# A helical minibinder against 5'-3'-deoxyribonucleotidase

The target was 5'-3'-deoxyribonucleotidase.

Target sequence: MLKIAIDMDEVMADPIGKFIELYNRDCELQLTLEALHGKEVHEAVPAEHSAKVWEYINAEGFFRDLQVIPDSQEVIKALTQKYEVFIVSAGMEFRNSLIDKFDWLQDHFPFIGWQNYVLCGDKSIIGADIMIDDRIKNLRTFSGERKLLFTSTHNVHITEFERVNTWKEVAEKLL

Starting binder: GERERRREELDVLIEKAVIRAFQLWDALEDRDENGVSDDDPETRELRRQYRAVKRELDVLFAERRRLQ

Predicted starting complex, target first:
């Protein structure tokens, strides 16, 4: 079986949606996904709100209740029947996220056992055949044959890699 | 009082450190986008500074939590 490495944040889980919800609630604003096109979250808010961005990401529980990216559960379940699927997250950057990400995966993707979770800092050591990731730095250093850029707000202008905009497109390409 | 004054001081320190952290993060991402090697000495120094400011923020946030 070929092996697939699948990124978690902005590919399976929606931290952007949660950030927007918290930010608009707390600042009484109407930040939209459109405002984030081509930008990181901290670039889309005033400089005096930079600490809020950091605090949300580092808050206990931020990663625990993220919404699931549409169709990801059904498509990834189908992928496990044809491929060996690994979930690869650079979660070591945020200590507080590690337990949240583990529990979140158990809740939403129970058909993938923890033996196939890779919580790391540097993805360049991952040996798989296919990578699905929203960050070009991870795709550039990946040694496998197939690299799919999953669309996220920050990467909408990138043209370097084979793009997938939805999990339905992933299914069309890989199933 | 003294507790509130220290908390206000911490908020200023945290804001400055977060701005610096994002500036470093942006510089590192820009280097990645331009294909600069991870082995580049300037990139390694920026990564060291980024890790240092993250540790500073951990300390500052821990102190602020003790004052709540």
């Amino acid at each position: 079986m070929l092996k697939i490495a699948i990124d978690m944040d902005e590919v399976m889980a929606d931290p952007i949606g949660k950030f927007i919800e918290l930010y608009n609630r707390d600042c009484e604003l109407q930040l939209t996904l459109e405002a984030l096109h081509g930008k990181e979250v901290h670039e889309a808010v005033p400089a005096e709100h930079s600490a809020k961005v950091w605090e949300y990401i580092n808050a206990e529980g931020f990663f625990r209740d993220l919404q699931v990216i549409p169709d990801s559960q059904e498509v990834i379940k189908a992928l496990t029947q044809k491929y060996e699927v690994f979930i690869v997250s650079a979660g070591m950057e945020f200590r507080n996220s590690l337990i949240d990400k583990f529990d979140w995966l158990q809740d939403h993707f129970p058909f993938i056992g923890w033996q196939n979770y890779v919580l790391c800092g540097d993805k360049s050591i991952i040996g798989a055949d296919i990578m699905i990731d929203d960050r070009i730095k991870n795709l550039r250093t990946f040694s496998g044959e197939r690299k799919l850029l999953f669309t996220s707000t920050h990467n909408v202008h990138i043209t370097e890699f084979e793009r997938v905009n939805t999990w339905k497109e992933v299914a069309e390409k890989l199933l | 009082g003294e507790r509130e004054r220290r908390r206000e001081e911490l908020d200023v320190l945290i804001e400055k450190a977060v701005i610096r952290a994002f500036q470093l993060w942006d510089a590192l991402e820009d280097r990645d986008e331009n294909g600069v090697s991870d082995d580049d000495p300037e990139t390694r120094e920026l990564r060291r500074q980024y890790r240092a400011v993250k540790r500073e923020l951990d300390v500052l946030f821990a102190e602020r939590r003790r004052l709540q």

All structures and shifts in binding described here were computed predictions, not measurements.

## The target's His42 and Glu55

The first variant of the binder was Asp26Ser + Phe61Tyr + Arg64Lys. Asp26, in the first helix, had hydrogen-bonded to the target's His42. In the second helix, Phe61 had rested on the target's Trp54 and Glu55, and Arg64 had formed a salt bridge with Glu55. The variant ranked worse than the starting design, which remained the incumbent. The binder shifted, Ser26 and Lys64 found no lasting partners, and Tyr61 only grazed Glu55. Weakened anchors on both helices probably explained the result.

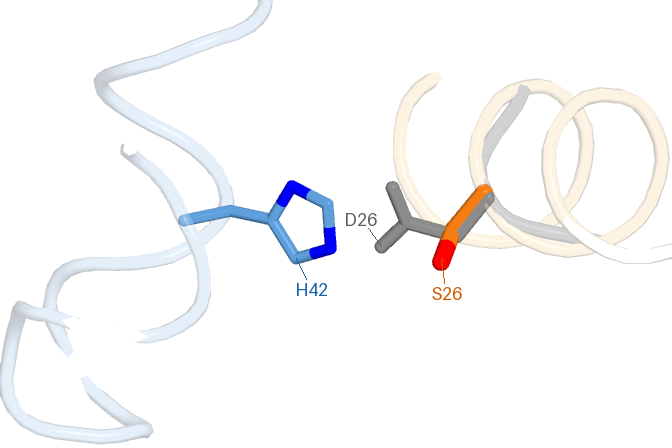
Asp26Ser beside the target's His42, with the old binder laid onto the new pose; old side chains are gray, new ones orange and target residues blue. Throughout, dashed lines are the polar contacts of just the one model drawn; the discussion ignores those that don't recur across predictions.

## The two ends of the interface

Val18Ala + Asp32Gln + Arg64Lys came next. In the first helix, Val18 had touched the target's Ser50, Ala51 and Trp54, and Asp32 its Lys137 and Arg140; Arg64 had paired with its Glu55. Predicted binding improved, and the variant became the incumbent. Ala18 stayed against Ser50 and Ala51, Gln32 hydrogen-bonded to Lys137, and the binder's Glu15, Ile19 and Phe22 gained contacts. Smaller alanine may have let the helix settle closer. Lys64 again lacked a partner, so the old salt bridge seemed dispensable.

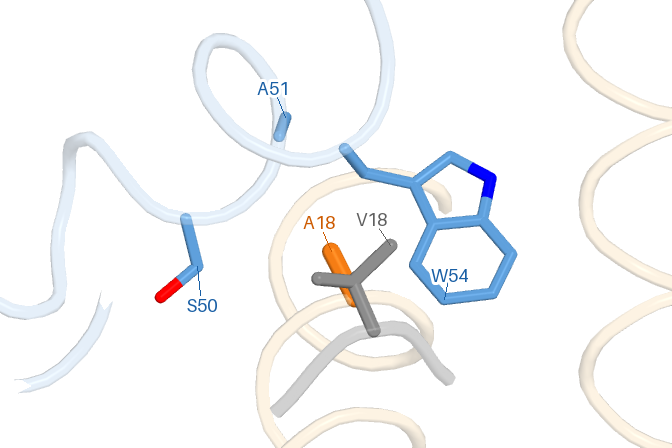
Val18Ala with the target's Ser50, Ala51 and Trp54.

In Glu33Asn + Asp39Gly + Arg65Tyr, only Glu33 had been in steady contact, meeting the target's Ile136, Lys137 and Arg140 from the end of the first helix. This combination also ranked better and was carried forward. Asn33 kept Ile136 and a backbone hydrogen bond to Arg140, while Gly39, in the loop, remained unengaged. Tyr65, on the second helix, hydrogen-bonded to the target's Glu55, and the binder's Trp25 and Glu29 gained polar contacts. Tyrosine's hydroxyl suited a carboxylate partner, although no single change could be credited.

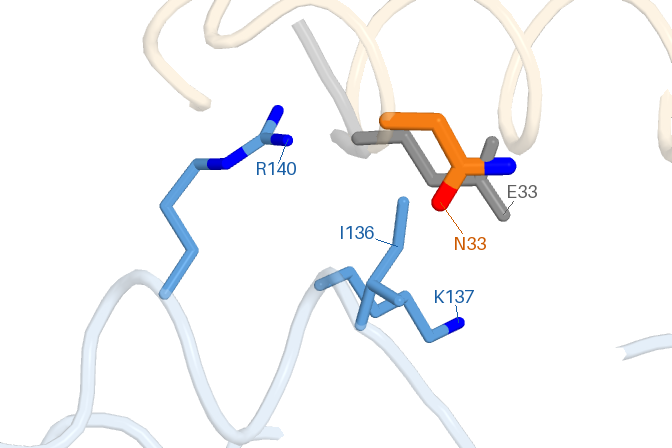
Glu33Asn with the target's Ile136, Lys137 and Arg140.

## Around the target's Glu40 and Glu93

Trp25Gly + Gly35Val + Tyr50Asn altered both helices and the loop between them. Trp25 had lain against the target's Glu40 and His42, and both it and Tyr50 had hydrogen-bonded to the target's Glu93. Gly35 had brushed its Arg140. The variant ranked about level with the incumbent and was not kept. Gly25 and Asn50 lost their hold, but Val35 packed against the target's Arg140 and Thr141. Either this gain offset the losses, or the two aromatic residues mattered less than their size suggested.

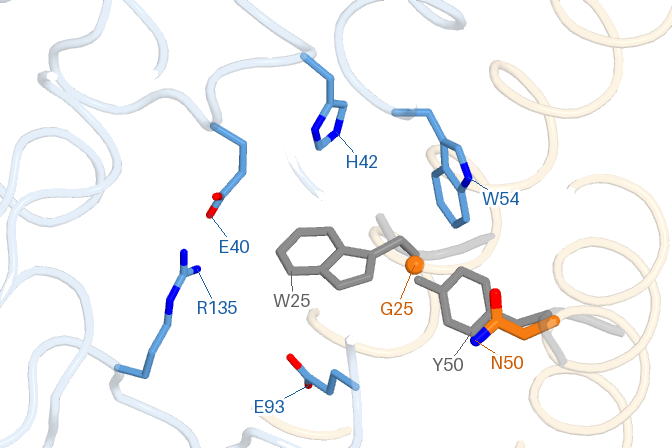
Trp25Gly + Tyr50Asn with the target's Glu40, His42, Trp54, Glu93 and Arg135.

Trp25Tyr + Lys54Ile revisited Trp25 and replaced the second helix's Lys54, which had lain on the target's Trp54 and hydrogen-bonded to the backbone of its Glu93. The pair was predicted to impair binding. Tyr25 traded the target's Glu93 for Arg135 as its hydrogen-bond partner, and Ile54 packed against Trp54 and Glu93. Elsewhere, the binder's Gln32 lost its hydrogen bond and its Glu29 approached the target's like-charged Glu40. Since glycine had been tolerated at position 25, branched isoleucine was a plausible culprit.

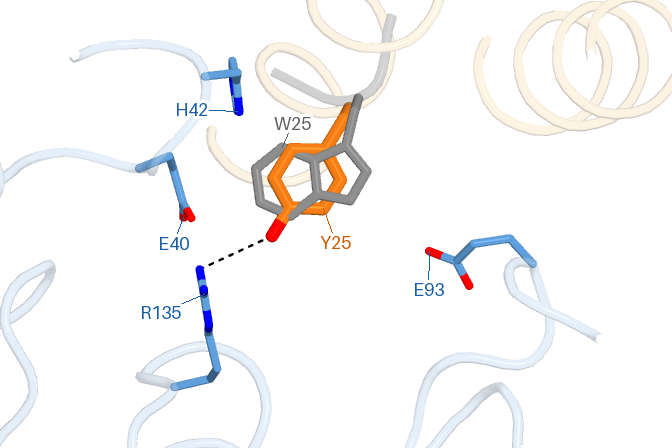
Trp25Tyr with the target's Glu40, His42, Glu93 and Arg135.

## The binder's first helix and loop

Ile14Glu + Phe22Pro + Asp38Tyr followed. Ile14 had grazed the target's Ala51, Phe22 had sat among its His42, Ser50, Val53 and Trp54, and the loop's Asp38 had been near its Asp122. The result ranked far worse, and no reliable complex could be modelled. Proline was the likeliest cause, because it removed a well-packed ring and lacks the backbone NH that the middle of a helix needs.

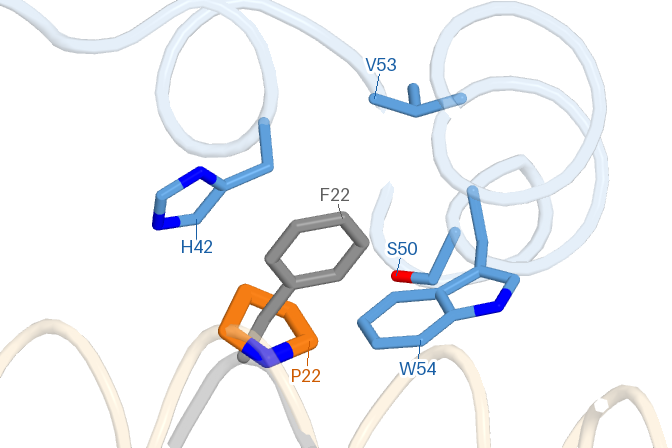
Phe22Pro, laid onto the earlier design's pose, with the target's His42, Ser50, Val53 and Trp54.

Ala18Tyr + Glu29Arg replaced an alanine fitted against the target's Ser50 and Ala51, and a glutamate salt-bridged to its Arg135 and Lys137. Predicted binding fell sharply, leaving the binder's placement uncertain. Either change could have been responsible: tyrosine probably needed more room than the site offered, and arginine would have faced positive charges.

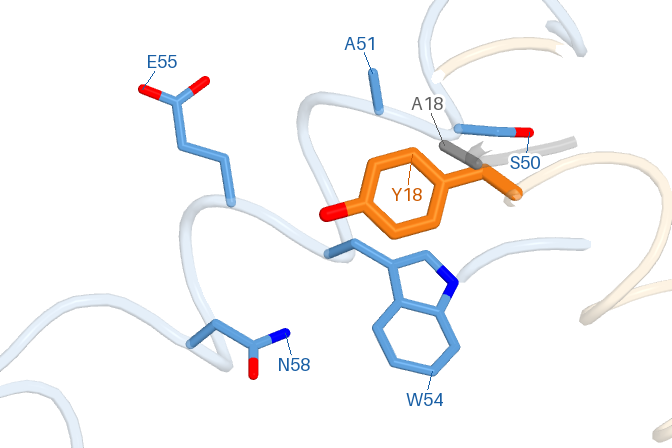
Ala18Tyr with the target's Ser50, Ala51, Trp54, Glu55 and Asn58.

Asp38Gln + Lys54Ala removed two charges. Asp38 had been close to the target's similarly charged Asp122, while Lys54 had touched its Trp54 and the backbone of its Glu93. The variant ranked better and became the incumbent. Gln38 packed against Asp122, presumably freed from repulsion, and Ala54 still touched Trp54. The binder's Ile19 regained contact with the target's Ala47. Both Lys54's and Tyr50's hydrogen bonds to Glu93 disappeared, suggesting that neither was essential.

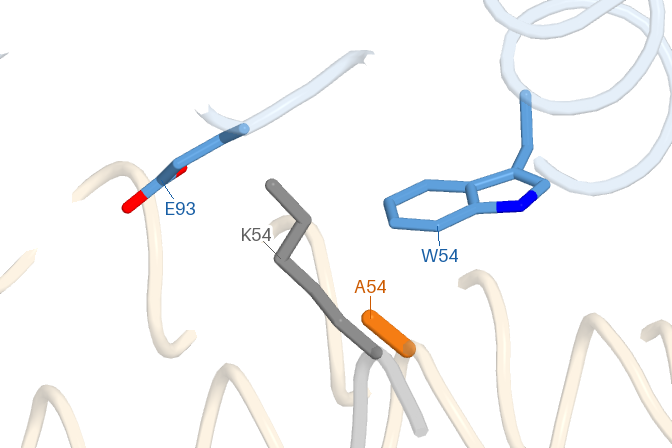
Lys54Ala with the target's Trp54 and Glu93.

## The patch around the target's His42

Phe22Tyr + Asp26Ser + Glu29Gln ran along one face of the first helix. Phe22's site now included the target's Ile57, Asp26 had bonded to its His42, and Glu29 had paired with its Arg135 and Lys137. These changes were predicted to impair binding. Tyr22 hydrogen-bonded to the backbone of the target's Trp54 but lost Ile57. Ser26 and Gln29 made hydrogen bonds to His42 and Lys137, respectively, which apparently could not replace the lost packing and salt bridges.

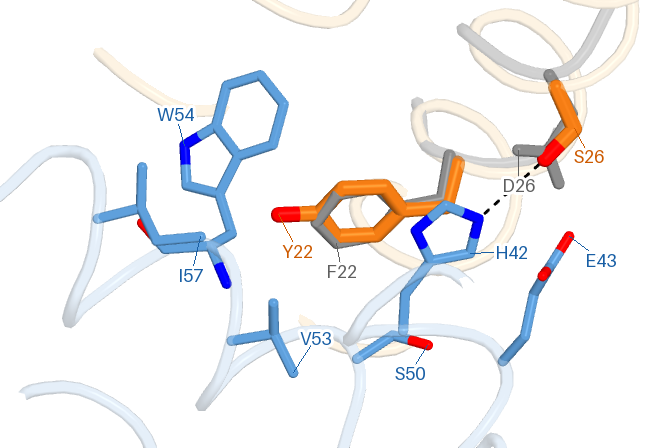
Phe22Tyr + Asp26Ser with the target's His42, Glu43, Ser50, Val53, Trp54 and Ile57.

In Glu15Lys + Trp25Phe + Phe61Leu, the original residues had touched the target's Glu48, its Glu40 and His42, and its Trp54 and Glu55, respectively. The variant ranked below the incumbent. Lys15 only skimmed the target's Glu48 and Ala51, despite a charge complementary to the glutamate. Phe25 kept just His42, and Leu61 just Glu55. Thinner packing across the interface was the likely cost.

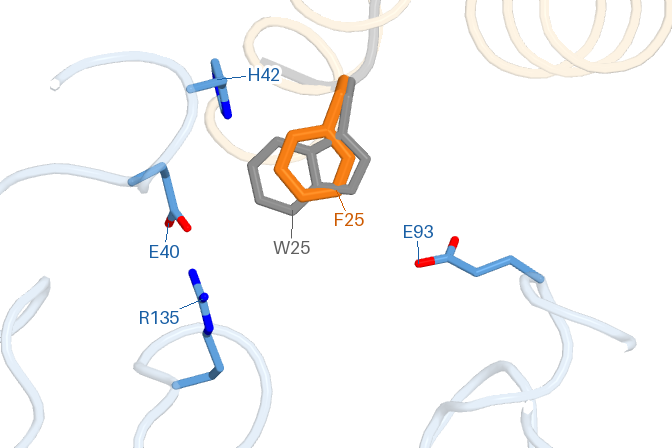
Trp25Phe with the target's Glu40, His42, Glu93 and Arg135.

Asp26His + Tyr50Glu + Tyr65Leu replaced the hydrogen-bond partners of the target's His42 and Glu55, along with Tyr50, which by then rested on its Trp54. A large loss of binding was predicted. His26 made only glancing contact, Glu50 and Leu65 made none that lasted, and the binder's Ala21 and Ala54 came away from Trp54. Losing polar anchors while uncovering the tryptophan probably compounded the damage.

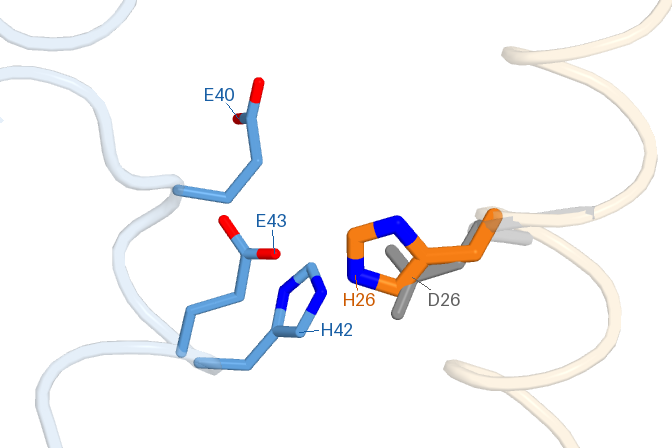
Asp26His with the target's Glu40, His42 and Glu43.

## Around the target's Trp54

Leu57Ile + Tyr65Leu was confined to the second helix, where Leu57 had packed on the target's Trp54 and Tyr65 had bonded to its Glu55. It ranked worse. Ile57 kept the tryptophan contact, but the binder's Phe61 lost it, and Leu65 had no hydroxyl to offer Glu55. New hydrogen bonds from the binder's Glu15 to the target's backbone apparently did not compensate.

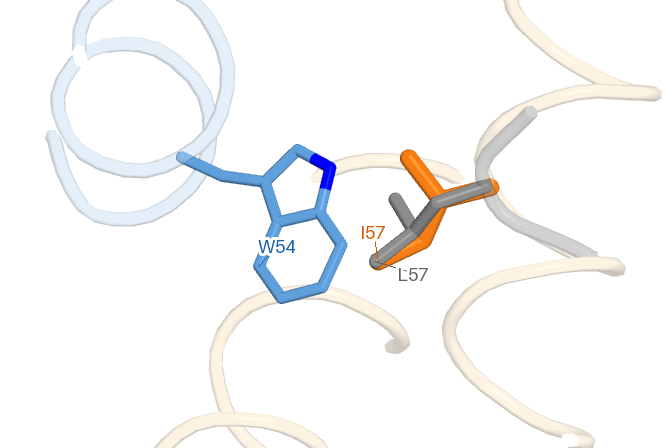
The binder's Leu57Ile with the target's Trp54.

Ala21Gly + Thr43Leu changed a first-helix alanine touching the target's Trp54 and a second-helix threonine with no steady contact. Predicted binding was essentially unchanged, and the incumbent stayed. Gly21 scarcely reached Trp54, Leu43 remained unengaged, and the binder's Gln32 lost its hydrogen bond and Phe61 its tryptophan contact. The contacts did not explain why these losses cost so little.

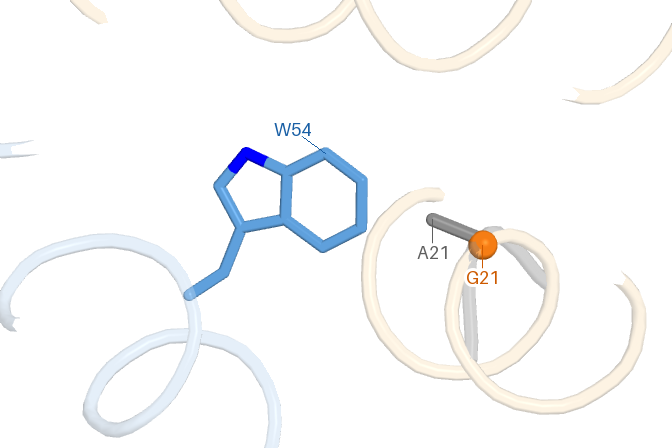
Ala21Gly with the target's Trp54.

Glu15Ser + Glu29Gln + Ala54Leu altered residues that had met the target's Glu48, its Arg135 and Lys137, and its Trp54, respectively. The variant ranked far worse. Ser15 left Glu48, and Gln29 again offered Lys137 a hydrogen bond in place of the salt bridges. Leu54 touched Trp54, but the binder's Tyr50 no longer did. Neutralizing Glu29 probably contributed, and leucine may have crowded a site where alanine had fitted.

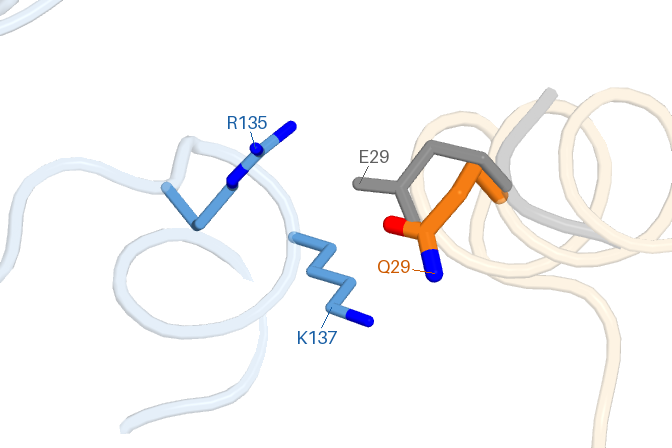
Glu29Gln with the target's Arg135 and Lys137.

Phe22Met + Leu57Phe + Phe61Asn replaced three residues that had all packed on the target's Trp54. The changes were predicted to impair binding severely, and no dependable binding geometry emerged. Flexible methionine, bulkier phenylalanine and polar asparagine probably could not together reproduce the fitted hydrophobic surface.

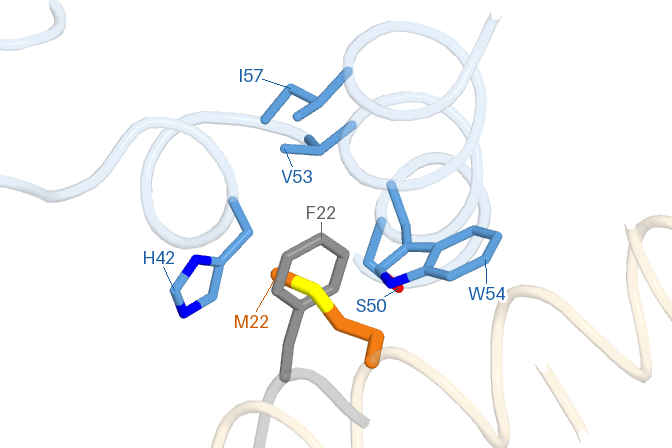
Phe22Met with the target's His42, Ser50, Val53, Trp54 and Ile57.

## The target's His42 and basic patch

Ile14Thr + Asp26Asn changed a residue that had grazed the target's Ala51 and one that had bonded to its His42 near the like-charged Glu43. The ranking hardly moved, so the incumbent was retained. Thr14 stayed marginal, Asn26 preserved the hydrogen bond, and the binder's Phe61 and Tyr65 gained some packing. Aspartate's shape and hydrogen bonding seemed to matter more here than its charge.

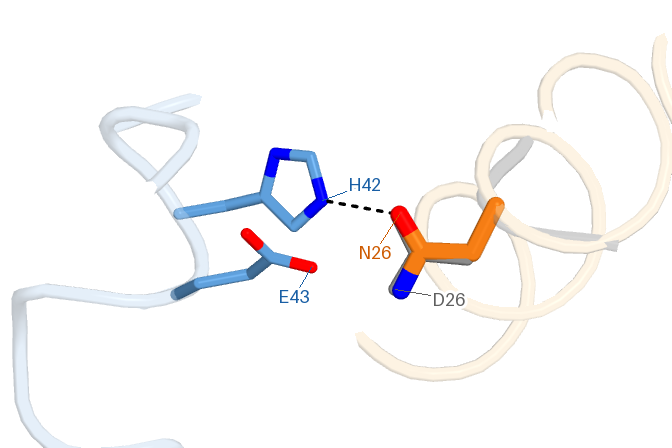
Asp26Asn with the target's His42 and Glu43.

Phe22Asp + Glu29Lys + Leu57Asn replaced two hydrophobic neighbors of the target's Trp54 and the acidic partner of its Arg135 and Lys137. The variant fell far down the ranking, without a trustworthy model of the complex. Burying polar groups against the tryptophan would have been costly, and lysine would probably have been repelled by the basic patch.

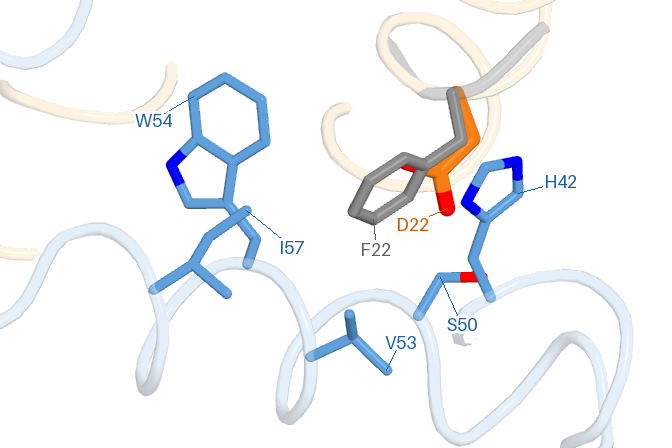
Phe22Asp, laid onto the earlier design's pose, with the target's His42, Ser50, Val53, Trp54 and Ile57.

Asp26Tyr + Gln32Asp exchanged the hydrogen-bond partners of the target's His42 and Lys137. Binding was predicted to be much weaker. Tyr26 lost His42 and lay against the target's Glu43, while Asp32 formed a salt bridge with Lys137. That bridge did not rescue the variant; as with histidine earlier, a ring at position 26 seemed poorly suited to engaging His42.

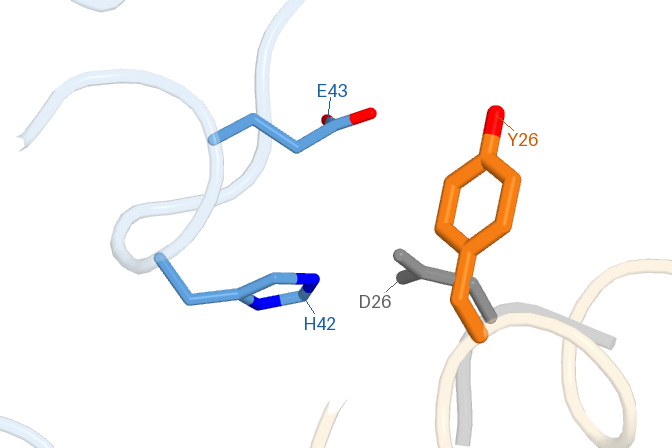
Asp26Tyr with the target's His42 and Glu43.

## The whole interface

The best design carried Val18Ala + Asp32Gln + Glu33Asn + Asp38Gln + Asp39Gly + Lys54Ala + Arg64Lys + Arg65Tyr. It ranked far better than the starting binder, and its interface was predicted with confidence.

Final binder: GERERRREELDVLIEKAAIRAFQLWDALEDRQNNGVSQGDPETRELRRQYRAVARELDVLFAEKYRLQ

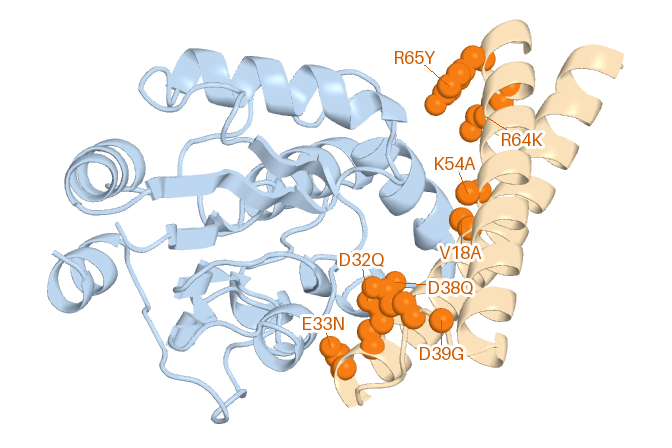
The whole final complex, with the target pale blue, the binder pale orange and side chains that differ from the start as orange spheres.

The predictions favored a fitted hydrophobic surface around the target's Trp54, built from the binder's Phe22, Leu57 and Phe61, with small alanines at binder positions 18 and 54. Every variant that replaced one of those three larger residues, or enlarged either alanine, ranked worse, though always alongside other changes. Binder positions 14, 21, 25 and 50 appeared more forgiving.

Around this center, the predictions favored specific polar partners: aspartate or asparagine at binder position 26 for the target's His42, glutamate at 29 for its Arg135 and Lys137, and tyrosine at 65 for its Glu55. Neutral amides at binder positions 32, 33 and 38 accompanied the predicted gains near the target's Lys137, Arg140 and Asp122. The choices they disfavored were proline or a charge at binder position 22, a ring at 26, a neutral or positive residue at 29, and added bulk at 18 or 54.